A nanobody against a bacterial DUF5615 domain-containing protein

The target was a bacterial DUF5615 domain-containing protein, with this sequence: MKFLADENVPLPSAVLLRHLGWNVRHIAEDCPSEKDSAVMKIARDEERILITFDRDYGELIFKRMLPSPAGIIYLRFEPYYPSEAGEIIAGLIETGKINFMGKFTVIRNDGHIRQRPLPV

The starting nanobody, numbered sequentially along its chain, was: QVQLVETGGGLVQAGGSLRLSCAASGNIKKINVFGWYRQAPGKQRELVAAITPFGNARYADSVQGRFTISRDNAKNAVYLQMNSLTPEDTAVYFCNAVDVDSPNSNTPDEYWGQGTQVTVSS

Co-folded model of the target and the binder:
């Protein structure tokens, strides 16, 4: 399972996940200021689960029908500290109850999680 | 400066157990991830286990079910309980600590211990 963190994800969350042994790429390290469509293409081509705070990726997938990455995690909350997103994702994986592959996953600040299958 | 001191290494028979401890001291702000790494002679250092402040842990496949990582946030300490040891577990074990929420969010603070030898005889 591999991840791509969008530019709006604080780097400390990506670094935390890396220190837990996950393969995590961060857009700001390689490709700063990339467009959402280019970010999604990178995630698809490298078979990565995209992590983002940007609500617009749902439109790109479900309305504009752009090709899907391995998964999308949409964080719909305002973090209290930079590593919080990484901590939440790590905890969800540890439970063994959530599969991010092939899913558009919405995570809210109250802990509610909603998943939809990605098209195709 | 943060210093990490490992203890609990030594010689043990195959099938035995050891408990490693690592305490962080010095100018500590926050430690997000504690980790245990190991390096056998002629091999690269590999992750054994890592743990977050909320107790979310991950293990290398080779140690899953035999090793348990835990931490004491009040003492800034991390532990590795190693059960059912085999000669393949023989290595120098290193404590690692990372503060990813440092004032410079682009350059996390990372600290390493000096290592403790674990030798498992057959």
């Amino acid at each position: 399972m591999k991840f791509l963190a969008d530019e709006n994800v604080p780097l400390p969350s990506a670094v935390l996940l890396r220190h837990l042994g996950w393969n995590v790429r961060h857009i700001a390290e390689d490709c700063p200021s990339e467009k959402d469509s280019a970010v999604m293409k990178i995630a698809r081509d490298e078979e990565r689960i995209l992590i983002t705070f940007d609500r617009d990726y749902g439109e790109l997938i479900f309305k504009r029908m752009l090709p899907s990455p391995a998964g999308i995690i949409y964080l719909r909350f305002e973090p209290y500290y930079p590593s919080e997103a990484g901590e939440i994702i790590a905890g969800l994986i540890e439970t063994g109850k959530i599969n991010f592959m092939g899913k558009f996953t919405v995570i809210r600040n109250d802990g509610h999680i909603r998943q939809r299958p990605l098209p195709v | 400066q943060v210093q990490l001191v490992e203890t609990g290494g030594g010689l043990v028979q195959a099938g035995g157990s050891l408990r490693l401890s690592c305490a962080a001291s010095g100018n500590i702000k926050k430690i997000n991830v504690f980790g245990w790494y190991r390096q056998a002679p002629g091999k690269q250092r590999e992750l054994v286990a890592a743990i977050t402040p909320f107790g979310n842990a991950r293990y290398a496949d080779s140690v899953q079910g035999r090793f348990t990582i835990s931490r004491d946030n009040a003492k800034n300490a991390v532990y590795l309980q190693m059960n059912s040891l085999t000669p393949e577990d023989t290595a120098v074990y290193f404590c690692n600590a990372v503060d990813v929420d440092s004032p410079n969010s682009n350059t996390p603070d990372e600290y390493w211990g000096q290592g403790t030898q674990v030798t498992v005889s057959s």

All structures and binding effects here were computed, and none was tested experimentally.

We began with P108->Y in the binder's CDR3, where proline rested against the target's V15. Once this substitution was made, the predicted interaction was undermined. No reliable pose emerged to explain why, so the starting design remained the template, the best design so far.

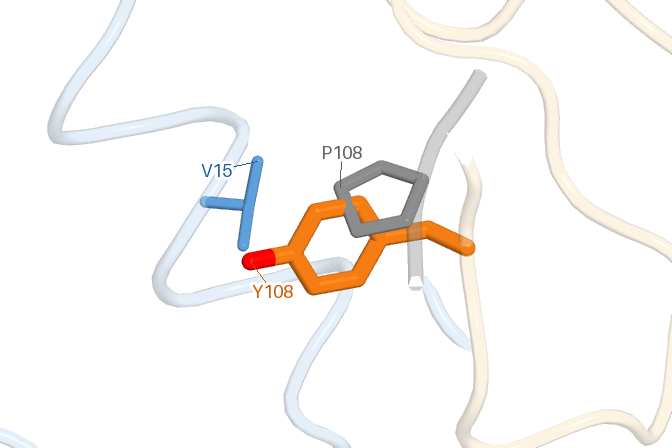
P108->Y near target V15, with the old side chain gray, the new one orange and target residues blue. In every panel, a dashed line is a polar contact in that particular model; only those that persist from model to model count as bonds in the text.

Next came F54->L in CDR2, where phenylalanine lay against the target's E87. This variant's engagement with the target likely intensified greatly, and it became the template. Leucine touched the same residue, so the contacts did not explain the gain; perhaps a smaller hydrophobic side chain fitted more comfortably.

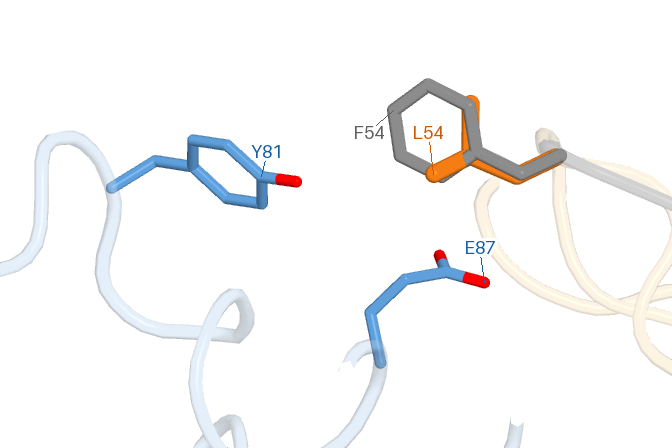
F54->L beside target Y81 and E87.

The third step was A57->T/R58->G/V100->F/P108->Y. In CDR2, A57's backbone hydrogen-bonded to target E94, while R58 bonded to the backbone of target L20 and G21 and touched L20 and W22. In CDR3, V100 contacted target P12, V15 and L16, and P108 grazed V15. Versus the template, the variant was predicted to bind better, and all four substitutions were carried forward.

T57 kept the backbone bond, while G58 gave up arginine's bonds. F100 additionally reached target S83, Y108 covered L11 and V15, and binder I31 met target Y81. Broader hydrophobic coverage may have helped, but no substitution could be credited individually. Notice that P108->Y, unfavorable alone in the starting design, was accommodated in this setting.

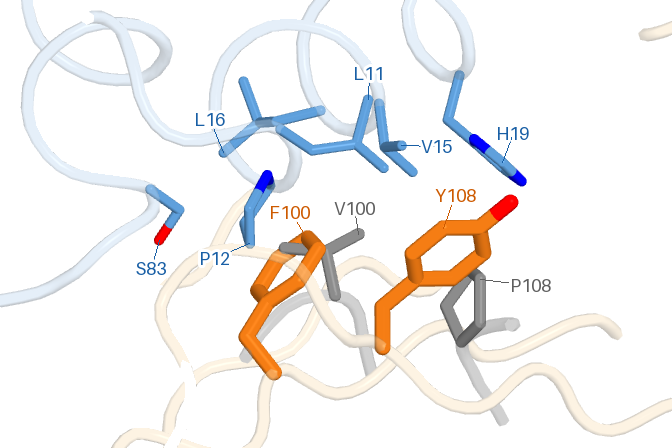
V100->F/P108->Y with target L11, P12, V15, L16, H19 and S83.

Y108->E then replaced that tyrosine lying over target L11 and V15. With this substitution made, the modeled interaction was severely undermined. Glutamate hydrogen-bonded to target H19, but binder E110 lost its own bond there, and binder N106 lost its bond to L11's backbone. A charged side chain was probably a poor replacement for a ring covering a hydrophobic patch.

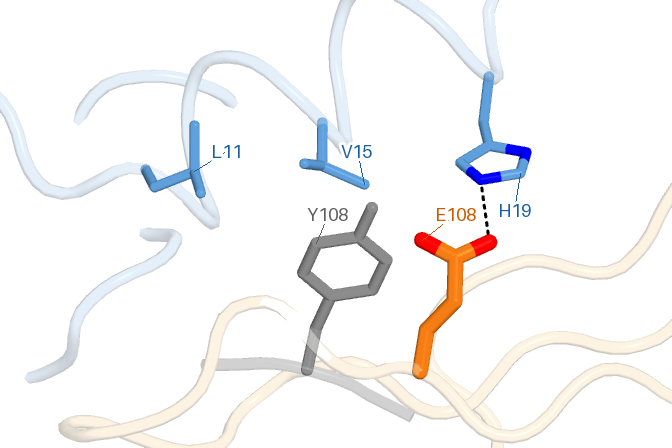
Y108->E near target L11, V15 and H19.

V98->A shortened a CDR3 side chain that sat against target H19. Engagement with the target likely faded. Alanine hardly reached the histidine, and binder Y108 lost contact with target L11, suggesting that valine both filled space and supported nearby packing.

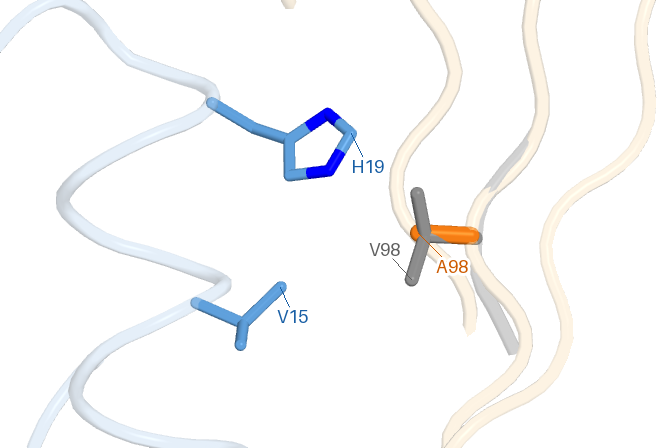
V98->A near target V15 and H19.

I51->L altered a CDR2 residue that only brushed target L20. Versus the template, it was predicted to bind far worse. Leucine made no consistent target contact, though new hydrogen bonds appeared from binder Y37 to target H19 and from L54's backbone to target E87. The contacts left the loss unexplained; isoleucine may have helped shape the loop.

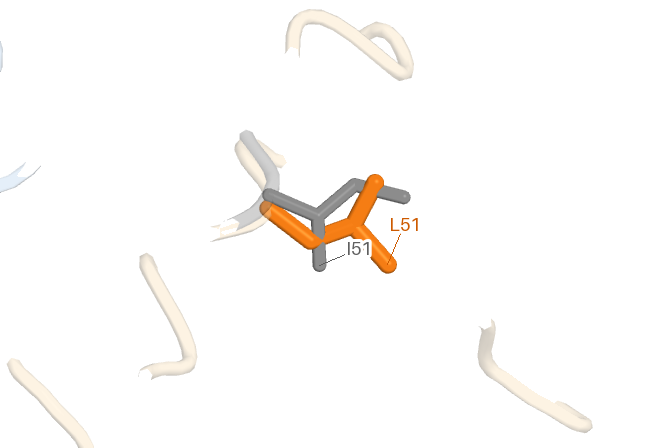
I51->L, with no target residue close enough to be drawn.

In CDR1, V33->W enlarged a side chain nestled against target L16. Once it was made, the predicted interaction was badly weakened. The complex could not be modeled with confidence, plausibly because tryptophan was too bulky for the space against this helix.

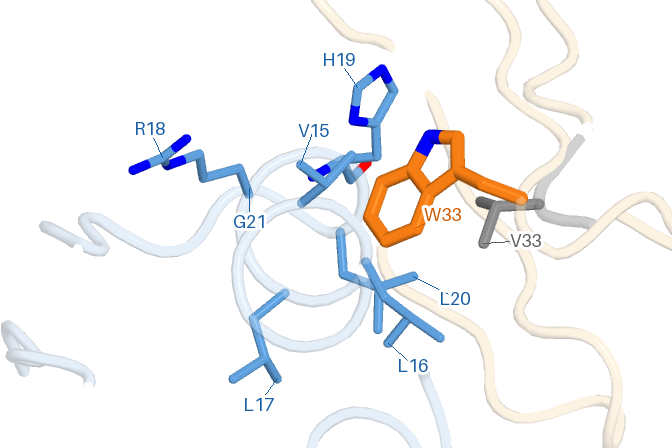
V33->W laid onto the template's pose, near target L16, H19 and L20.

L54->G removed the side chain resting on target E87. The variant's engagement likely fell away sharply. Glycine had no lasting target contact, and binder T52 and N56 both lost side-chain hydrogen bonding to E87. Leucine may therefore have held its neighbors in position around the glutamate.

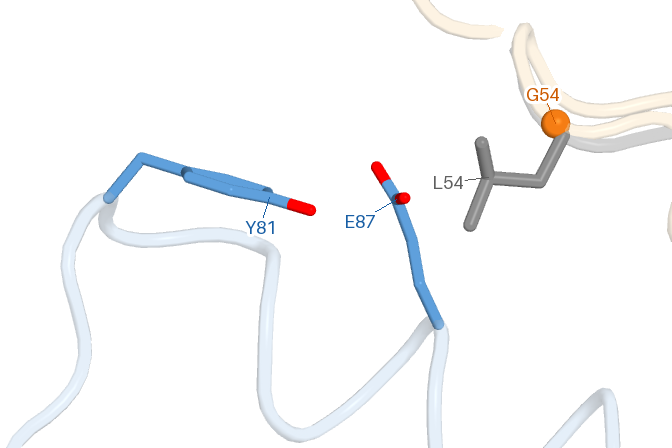
L54->G beside target Y81 and E87.

The next step, V33->L/P53->H/F100->Q/S102->M, spanned all three binder loops. V33 had contacted target L16, and F100 had covered P12, V15, L16 and S83, while P53 and S102 just skimmed E87 and P82, respectively. Against the template, predicted binding was much worse, with no trustworthy pose. Putting polar glutamine on a largely hydrophobic patch was one possible cause among the four changes.

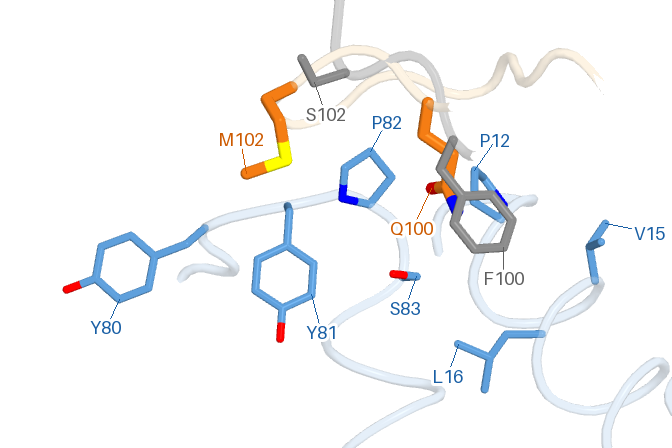
F100->Q/S102->M near target P12, V15, L16, P82 and S83.

Then came I31->L/N56->D/V98->L/Y108->S. Binder I31 had touched target Y81, V98 had touched H19, and Y108 had covered L11 and V15. N56 had hydrogen-bonded to both the side chain and backbone of target E87 and leaned on A90. Once these substitutions were made, the computed interaction was greatly undermined, and the binder's placement became uncertain. Aspartate might have repelled E87, and serine would have covered less surface, but their effects could not be separated.

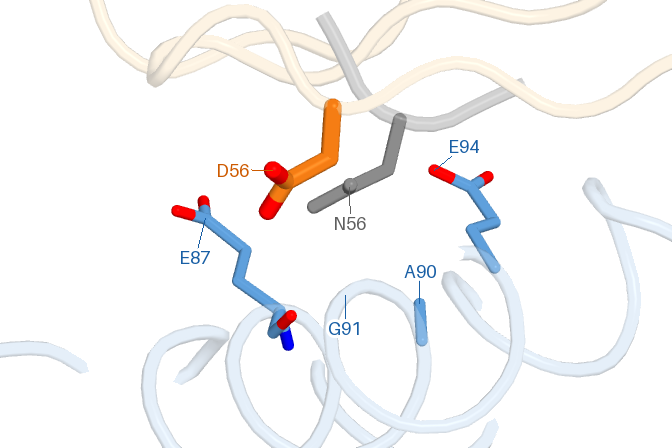
N56->D near target E87, A90, G91 and E94.

L54->R put a positive charge where leucine met target E87. This variant's engagement likely faded markedly. Arginine did form a salt bridge with E87 and a hydrogen bond to target Y81, but binder T52 lost its bond and packing with E87, and I31 lost Y81. The new charge pair apparently did not repay the contacts it displaced.

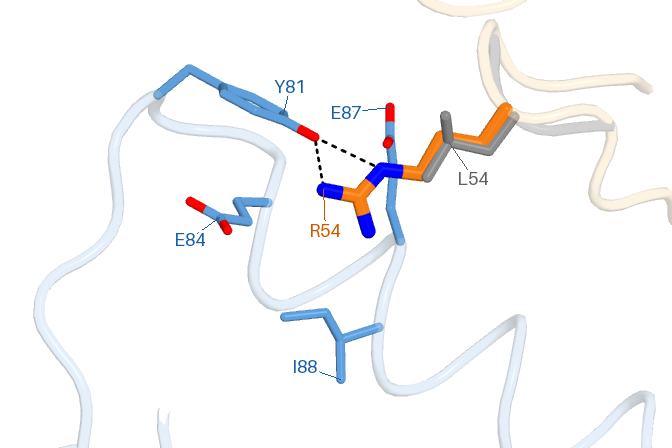
L54->R among target Y81, E84, E87 and I88.

T52->S/N56->D/S105->G/T107->R changed two binder residues that hydrogen-bonded to target E87, with T52 also touching L16 and L20, and N56 touching A90. In CDR3, S105 and T107 had lightly met target P12, and S105 also P82. Versus the template, the variant was expected to bind far worse. No dependable pose was found. Losing threonine's methyl group or placing an acid beside E87 could have contributed, though neither was isolated.

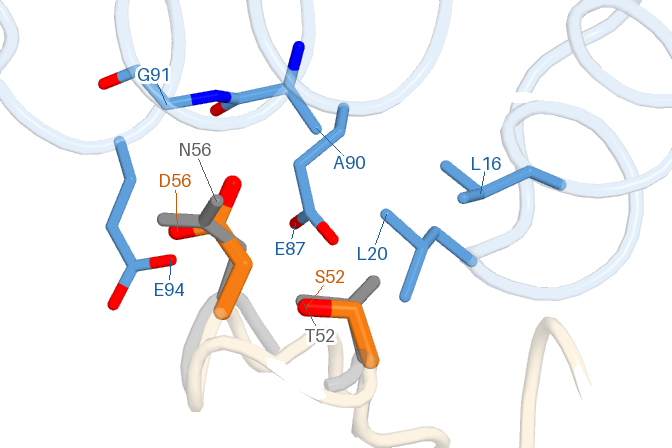
T52->S/N56->D laid onto the template's pose, near target L16, L20, E87 and A90.

A50->Y replaced a small CDR2 residue tucked against target L20. With tyrosine in place, the predicted interaction was strongly undermined. The model offered no convincing arrangement, and the likeliest reading was that a close fit left no room for a ring.

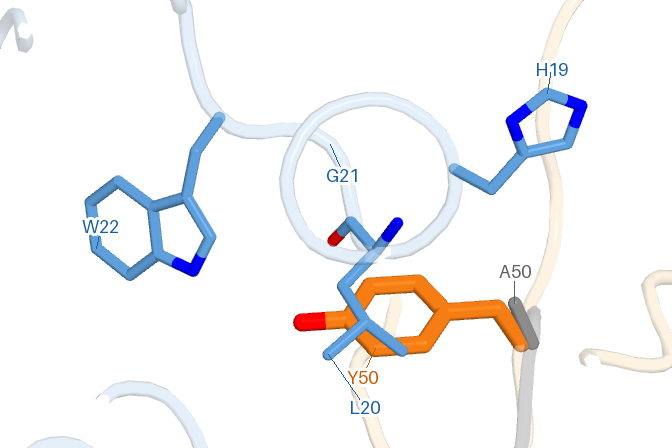
A50->Y laid onto the template's pose, near target H19, L20, G21 and W22.

L54->R/N56->R/F100->Y/Y108->S followed. Binder L54 and N56 had engaged target E87, while F100 and Y108 had covered the patch around target V15. Engagement likely dropped steeply, and the pose was unresolved. L54->R had already been costly alone and may have sufficed here, leaving the other substitutions' effects unknown.

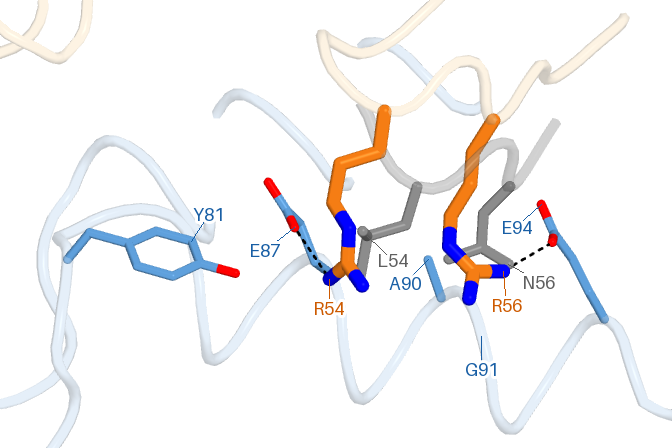
L54->R/N56->R near target Y81, E87, A90 and E94.

N56->T changed only the asparagine that bonded to target E87 and touched A90. Relative to the template, it was modeled as binding much worse. Threonine kept A90 but lost the bonds to E87; binder I31 also left target Y81, while Y37 picked up H19. Asparagine's amide probably offered a reach and geometry that a short hydroxyl could not.

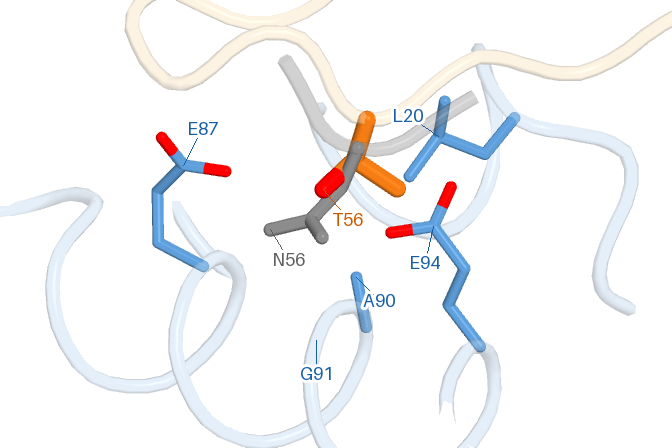
N56->T near target L20, E87, A90 and E94.

G58->D added a side chain where the binder's glycine scarcely met target L20. Once it was added, the predicted interaction was seriously weakened, with no credible pose. Since arginine had occupied this position earlier, size alone seemed an unlikely explanation; a negative charge may have been unwelcome near the backbone carbonyls of target L20 and G21.

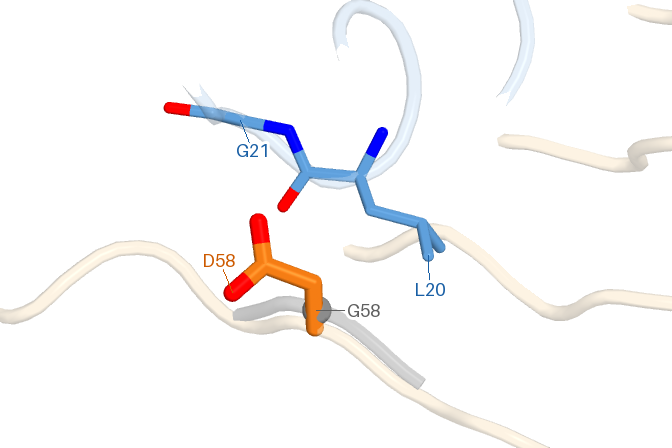
G58->D laid onto the template's pose, near target L20 and G21.

L54->G/S102->E/S105->D/T107->K removed the leucine on target E87 and charged three CDR3 positions that had grazed target P12 or P82. The variant's engagement likely faded substantially. The new charged residues made marginal contact at most, and binder T52 and N56 again lost hydrogen bonds to E87. That echoed L54->G alone, which could have accounted for the decline.

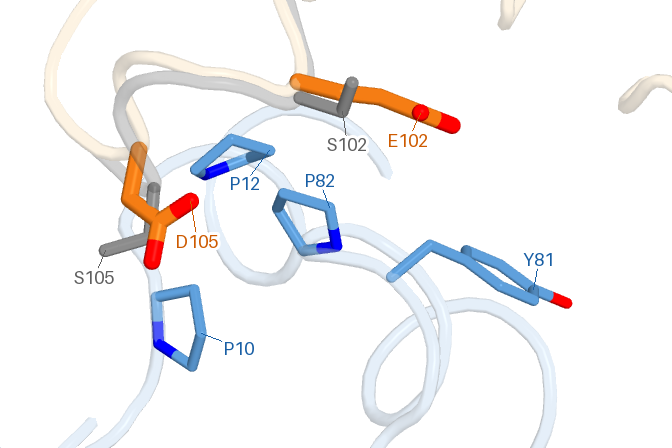
S102->E/S105->D near target P10, P12, Y81 and P82.

The best design overall was the template from the third step, carrying F54->L/A57->T/R58->G/V100->F/P108->Y. It had a confidently modeled interface and was predicted to bind far better than the start. Its sequence was: QVQLVETGGGLVQAGGSLRLSCAASGNIKKINVFGWYRQAPGKQRELVAAITPLGNTGYADSVQGRFTISRDNAKNAVYLQMNSLTPEDTAVYFCNAVDFDSPNSNTYDEYWGQGTQVTVSS

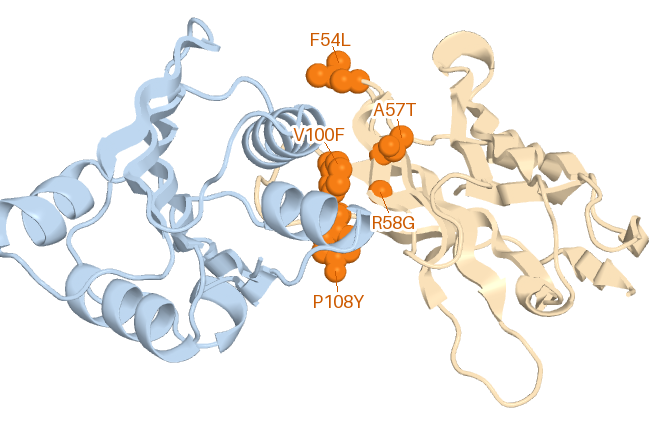
The final complex, with the target pale blue, the binder pale orange and side chains differing from the start as orange spheres.

So what did this target want? Along its helix from L11 to L20, the predictions favored fitted hydrophobic packing: small binder residues at 33 and 50, valine at 98, and aromatic rings at 100 and 108, although those rings arrived only as part of a group. Binder N106 and E110 added hydrogen bonds to the target's L11 backbone and H19.

Around target E87, the predictions favored neutral hydrogen-bonding partners at binder T52 and N56, with leucine at 54 the clearest single gain. Binder T57's backbone held target E94, and I31 met Y81. The models argued against bulky rings at 33 or 50, acids at 58 or 108, glycine or arginine at 54, and even the conservative-looking I51->L and N56->T. A new hydrogen bond or salt bridge did not improve predicted binding when it came at the expense of these established contacts.